The target is a chorismate mutase from Stappiaceae. Its binding site for these designs is a mostly helical surface where exposed leucines lie among acidic side chains.

Target sequence: MLKSIPLTALAVSLLAATVTPGWAAPDKLFGAINERLSFMQSVAAWKADNDKPVEDLPREKVVLDAAREKAVENGLSADNVTLFFQAQIDAAKDIQTCWIERWESGEARPQNVPDLIKDVRPELLRLGNEILTLLAESPVESSDQQAFTEALTVECLSDGSKSALFEGLVDVHD

Starting minibinder, 63 residues: QIKFTERQERYADEVLEILANTKSPKKRERKLKFLKRSYDNGKEKLSFDEFLGEVEKIFKAMQ

Predicted structure:
Amino acid sequence: MLKSIPLTALAVSLLAATVTPGWAAPDKLFGAINERLSFMQSVAAWKADNDKPVEDLPREKVVLDAAREKAVENGLSADNVTLFFQAQIDAAKDIQTCWIERWESGEARPQNVPDLIKDVRPELLRLGNEILTLLAESPVESSDQQAFTEALTVECLSDGSKSALFEGLVDVHD
Amino acid sequence: QIKFTERQERYADEVLEILANTKSPKKRERKLKFLKRSYDNGKEKLSFDEFLGEVEKIFKAMQ
């Protein structure tokens, strides 16, 4: 008399097949954001070596304008991308400030850092464009927040900065 | 007659642009939220909410 439930056993198999890969976070996207922010220690060291301030509003406008242009090319909202890239700029300034304070407190500053203009900025631009290409292919959802927070491992990156970054990311496709 | 720092003048221009050109209240609120975070990266003595209140007075006077 156990023959009366063979279809329910098949339904269990179908239910297992309906488990969505929604847990598959866009790992390449989160990795690219982390990598772009990972340059900020060497950027801070270069700025300290050259007596340059962390905040550079004219340069920040150049970054935002490039992000707007790339957003349009990828079919993304220019306004929403601008807010997300503003969050990246603010996180980058926070990382730089955190390192400068640690060096002023006695920690060793890196030596022989790459040149900001010739070596680092082209990489930051490439990564910024890669981030927007990946974001266009892999929309970020609210359920991705823990995976995002765990993927962001750059030292001196605060929880507040991670939260602001994710808020900008999840709203890009609105 | 609050005198803004040079940094605050740049942020005031951004607030005025948002108030004049962002018609959706939801989009305007979001833009101001991100602008507040950016403003707060500096060590301004005037809080963003106080600063915003002063710029809103300027905007209303321009109407």

Helix 1 of the binder meets target Glu55 and Leu57, while helix 2 lies across target Leu83, Ala87, Asp90 and Glu167. All structures and binding effects are computed rather than measured, and may be mistaken. Each variant edits the working design, the best binder so far, and is compared with it.

## Arg30Gly/Phe34Leu

With Arg30Gly/Phe34Leu in place, predicted binding falls sharply. On binder helix 2, Arg30 originally hydrogen-bonds to target Asn80 and rests on Leu83, while the binder's Phe34 covers target Leu83, Ala87, Glu167 and Gly168. The variant cannot be placed reliably on the target. Less nonpolar coverage and a helix loosened by glycine are both plausible causes, and neither edit is kept.

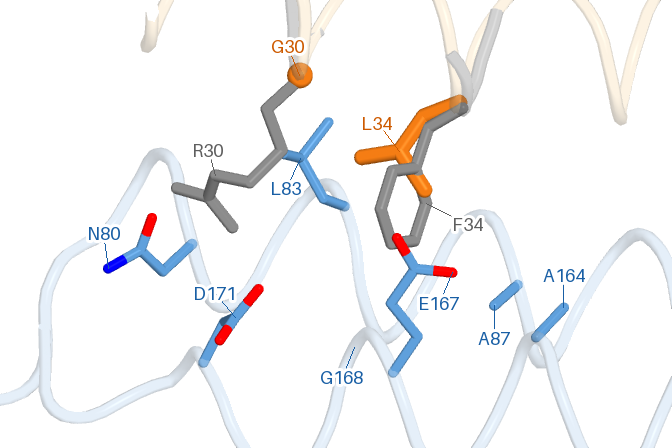
Arg30Gly/Phe34Leu overlaid on the earlier pose, with old side chains gray, new ones orange, and target residues including Asn80, Leu83 and Glu167 blue. Each close-up shows one of several predicted models, with close polar atoms joined by dashes; only those that persist from model to model count as bonds in the text.

## Lys33Arg/Arg37Gly

Lys33Arg/Arg37Gly is flagged in the predictions as probably far looser than the working design. Binder Lys33 and Arg37 both form salt bridges from helix 2 to target Glu167, and Arg37 also touches target Ala164. Neither replacement holds a steady contact. Glycine may also destabilize the helix, but the two effects cannot be separated. The starting design stays.

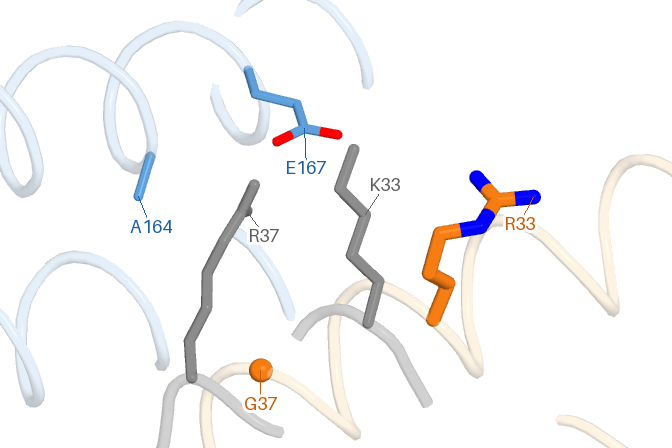
Lys33Arg/Arg37Gly beside target Ala164 and Glu167.

## Asn41Lys

As a result of Asn41Lys, considerable predicted affinity is gained. Binder Asn41, on helix 2, only grazes target Asp90, Lys93 and Asp94. Lysine lies against Asp90 and forms a salt bridge with Asp94, suggesting that a longer side chain closes a gap here. Binder Glu14 also comes to rest on target Thr82. The edit is carried forward.

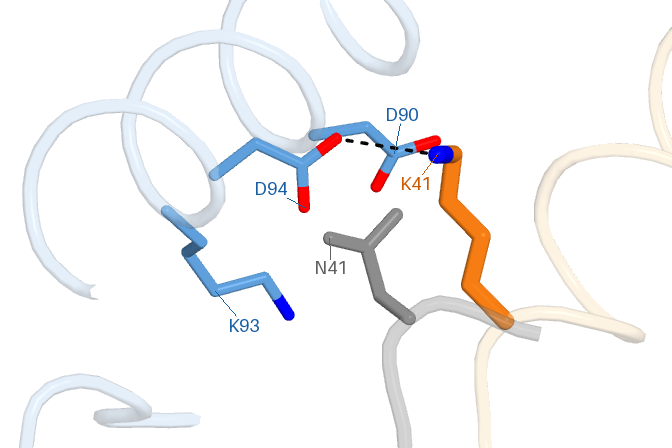
Asn41Lys with target Asp90, Lys93 and Asp94.

## Lys41Tyr

With Lys41Tyr in place, modelled binding stays about level. Tyrosine trades lysine's contacts with target Asp90 and Asp94 for packing against target Glu55 and Lys93 and a hydrogen bond to Thr97. The binder shifts, and its Arg10 loses polar bonds to target Glu60 and Gln86 while gaining contact with Leu57. Gains and losses appear to cancel, and Lys41 stays.

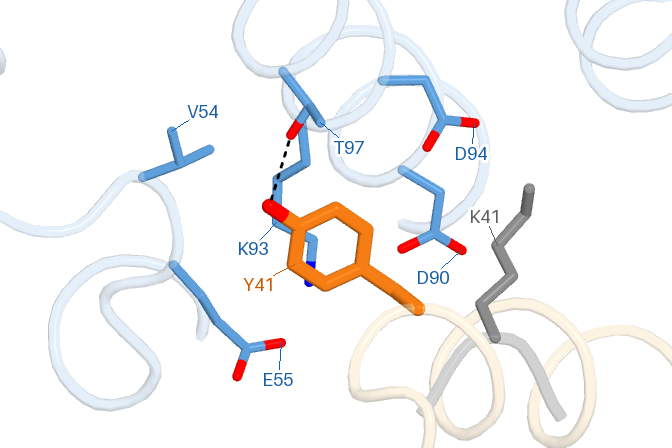
Lys41Tyr among target Glu55, Asp90, Lys93, Asp94 and Thr97.

## Glu14Ile

Glu14Ile is predicted to bind more tightly than the working design. Both side chains reach from helix 1 to target Thr82, but isoleucine probably suits its methyl group better than a carboxylate does. Nearby, binder Arg10, Tyr11 and Ile18 gain contacts with target Lys61, Gln86 and Leu83, respectively, and binder Glu17 no longer sits near the like charge of target Asp79. Ile14 is kept.

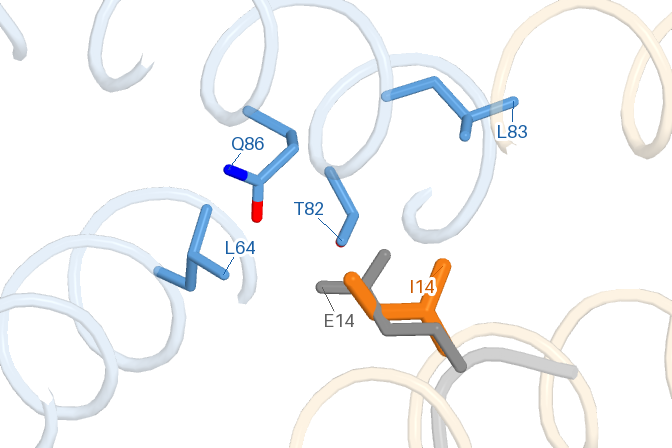
Glu14Ile with target Leu64, Thr82, Leu83 and Gln86.

## Glu6Met/Phe34Lys

As a result of Glu6Met/Phe34Lys, predicted affinity is lost. Binder Met6, on helix 1, touches target Leu57 just as glutamate does. Binder Lys34 gains a salt bridge to target Asp171 but gives up the ring's contacts with target Leu83, Ala87, Ala164 and Gly168. Uncovering that nonpolar patch is the likelier cause, although the edits are not tested separately. Both are dropped.

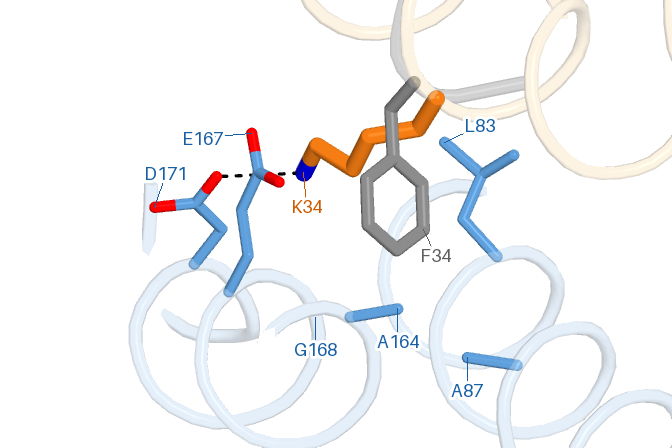
Phe34Lys with target Leu83, Ala87, Glu167 and Asp171.

## Arg10Tyr/Glu17Met

With Arg10Tyr/Glu17Met in place, computed binding rises. On helix 1, binder Tyr10 gives up arginine's salt bridge to target Glu60, keeps a hydrogen bond to Gln86, and nestles among target Leu57, Glu60, Lys61, Leu64 and Gln86. Binder Met17 replaces a salt bridge to target Arg68 with packing against Asp79 and Thr82. Binder Asn21 gains a hydrogen bond to target Asp79, while binder Ile14 leaves Thr82. Broader packing seems to outweigh the lost charge pairs, though neither edit can be credited alone. Both are carried forward.

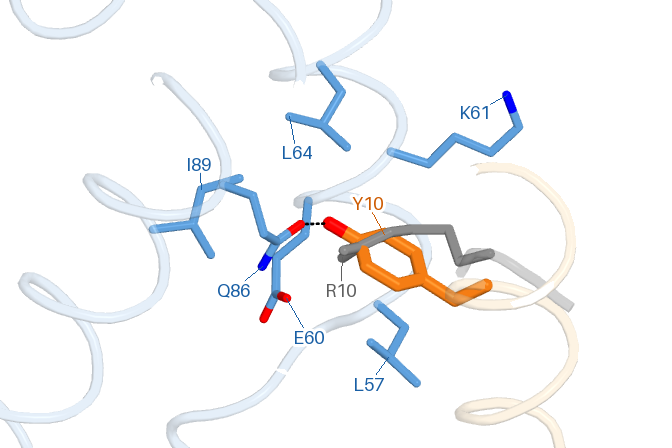
Arg10Tyr among target Leu57, Glu60, Lys61, Leu64 and Gln86.

## Arg30Lys/Lys41Arg

In predicted binding, Arg30Lys/Lys41Arg is probably indistinguishable from the working design. Binder Arg30 by now pairs with target Asp171, and lysine keeps that bridge while adding one to Asp174. Binder Arg41 bridges both target Asp90 and Asp94 but approaches the target's positive Lys93. Both swaps conserve charge, which may explain the even result. Neither is adopted.

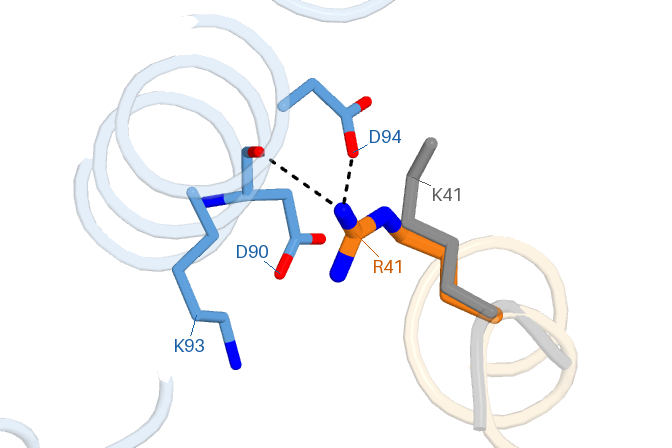
Lys41Arg with target Asp90, Lys93 and Asp94.

## Asn21His

As a result of Asn21His, predicted affinity is neither gained nor lost. At this helix 1 position, histidine reproduces asparagine's hydrogen bond and packing with target Asp79. The ring apparently offers nothing beyond what the amide supplies, so the binder retains Asn21.

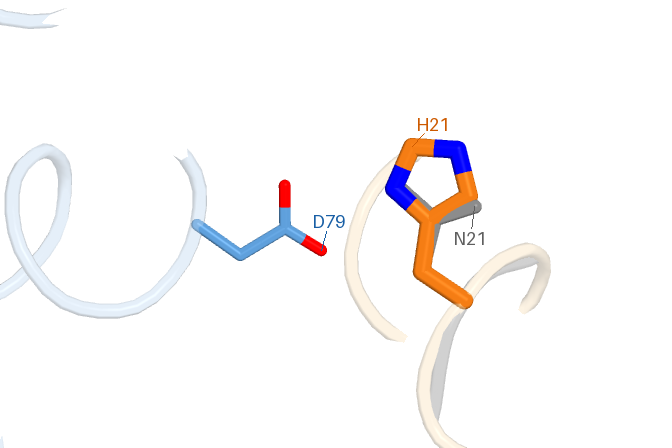
Asn21His beside target Asp79.

## Glu6Tyr/Arg37Glu

With Glu6Tyr/Arg37Glu in place, expected binding stays roughly level. Binder Tyr6 extends the contact with target Leu57 to Pro58. Binder Glu37 turns a salt bridge with target Glu167 into a meeting of like charges. The effects may offset each other, or both may be small. The working design is unchanged.

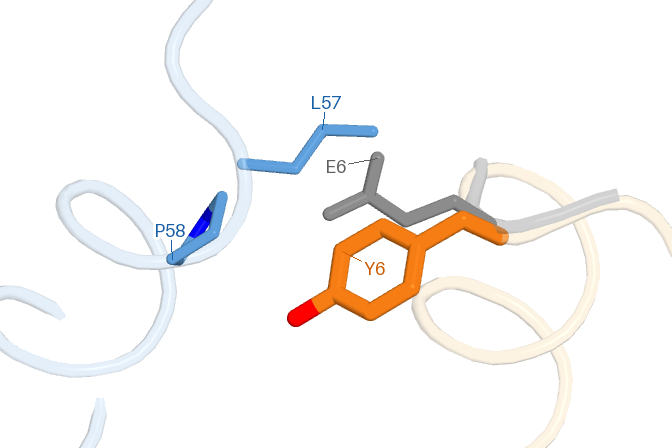
Glu6Tyr with target Leu57 and Pro58.

## Lys41Arg

Lys41Arg alone is modelled as binding about as tightly as the working design. Arginine preserves lysine's packing against target Asp90 and its bridge to Asp94, then adds a salt bridge to Asp90 and a hydrogen bond to that residue's backbone. The extra bonds bring no evident benefit, perhaps because lysine already reaches this surface well enough. Lys41 stays.

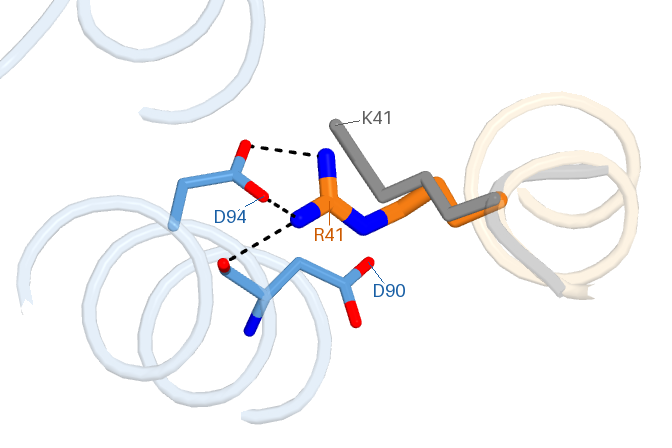
Lys41Arg beside target Asp90 and Asp94.

## Glu6Lys

Glu6Lys brings no clear gain or loss of predicted affinity. Glutamate rests against target Leu57, whereas lysine only brushes it. Tolerance of both reversed charge and lighter contact suggests that binder position 6 contributes little. The edit is not kept.

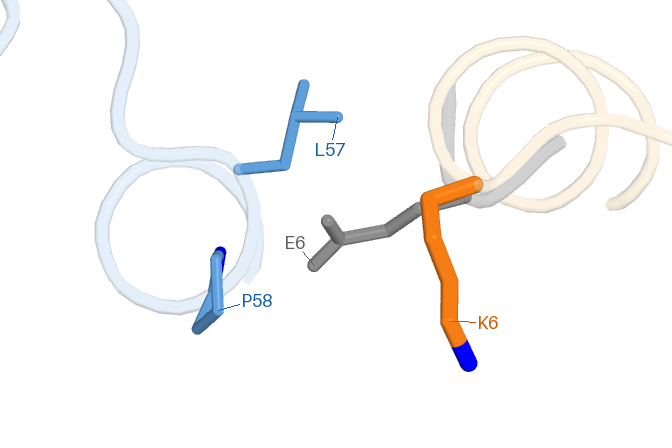
Glu6Lys near target Leu57 and Pro58.

## Ser38Val

With Ser38Val in place, predicted binding falls. Binder Ser38, on helix 2, hydrogen-bonds to target Asp90, and valine can only press a nonpolar group against that residue. Binder Phe34 also loses contact with target Glu167 and Gly168. New contacts elsewhere, including binder Met17 with target Leu83, apparently fail to compensate for the missing hydroxyl and added bulk. Ser38 is retained.

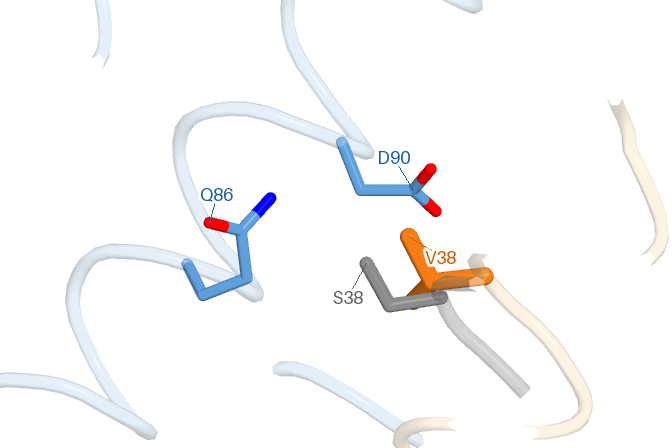
Ser38Val with target Gln86 and Asp90.

## Tyr11Ser

Tyr11Ser is flagged as probably matching the working design in computed affinity. Binder Tyr11, on helix 1, now only skims target Gln86 and Asp90, and serine makes no lasting contact. Binder Arg7 also slips off target Leu57. The ring appears dispensable, but removing it offers no advantage, so Tyr11 stays.

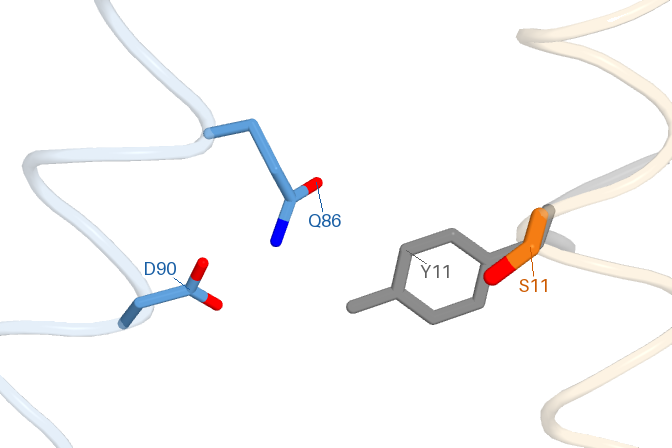
Tyr11Ser near target Gln86 and Asp90.

## Glu6Pro

As a result of Glu6Pro, modelled affinity is essentially unchanged. Glutamate's packing against target Leu57 dwindles to a glancing touch. Proline often disrupts helices, but is probably tolerated here because it sits near the beginning of helix 1. It is not adopted.

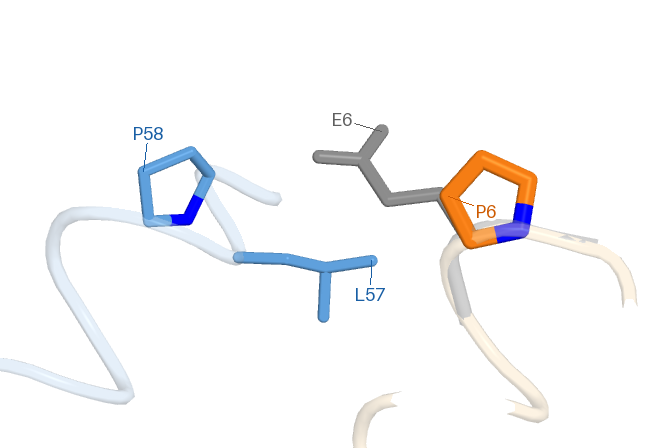
Glu6Pro beside target Leu57 and Pro58.

## Arg37Asn

With Arg37Asn in place, predicted binding stays about level. The shorter asparagine loses the salt bridge to target Glu167 and finds no other steady partner, so that bridge seems to matter little. The earlier drop with Lys33Arg/Arg37Gly may therefore reflect glycine or the change at position 33, although the surrounding design differs. The binder keeps Arg37.

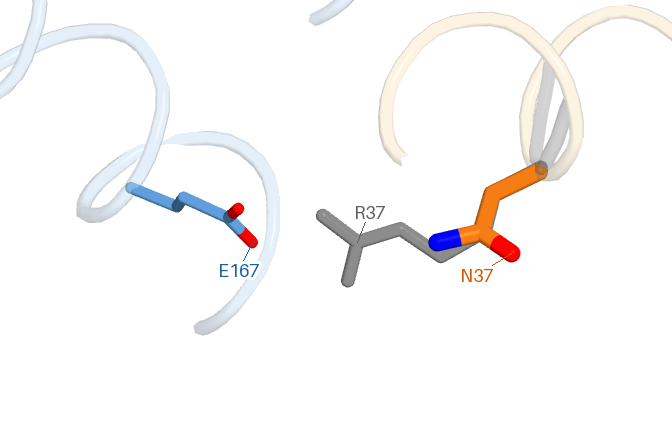
Arg37Asn with target Glu167.

## Final design and target preferences

The best design overall carries Arg10Tyr/Glu14Ile/Glu17Met/Asn41Lys. Its interface is modelled with confidence, and it is predicted to bind far more tightly than the start.

Final sequence: QIKFTERQEYYADIVLMILANTKSPKKRERKLKFLKRSYDKGKEKLSFDEFLGEVEKIFKAMQ

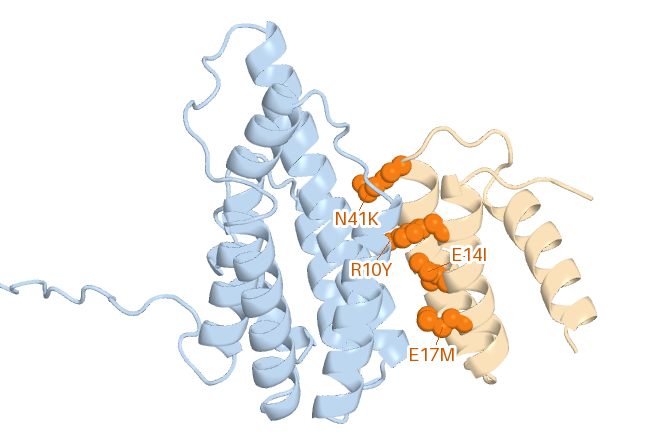
The final complex, with the target pale blue, the binder pale orange, and side chains that differ from the start as orange spheres.

On binder helix 1, the predictions favor uncharged side chains that pack well. Tyr10 lies between target Leu57 and Leu64 and hydrogen-bonds to Gln86, and binder Met17 covers target Asp79 and Thr82, although these two are supported only as a pair. Isoleucine is preferred to glutamate at position 14, despite lacking a steady contact in the final model. At position 21, asparagine and histidine serve equally as partners for target Asp79.

On binder helix 2, they favor phenylalanine at position 34 over the target's Leu83 and Ala87 patch, and a small hydrogen-bond donor at 38 facing target Asp90. Position 41 appears to need reach: lysine or arginine pairs with target Asp94, and tyrosine does about as well through other contacts. Position 30 accepts either basic residue near target Asp171, while 6, 11 and 37 tolerate varied side chains. The predictions argue against valine at 38 and, on the evidence of paired edits, against glycine within helix 2 or a smaller or charged residue at 34.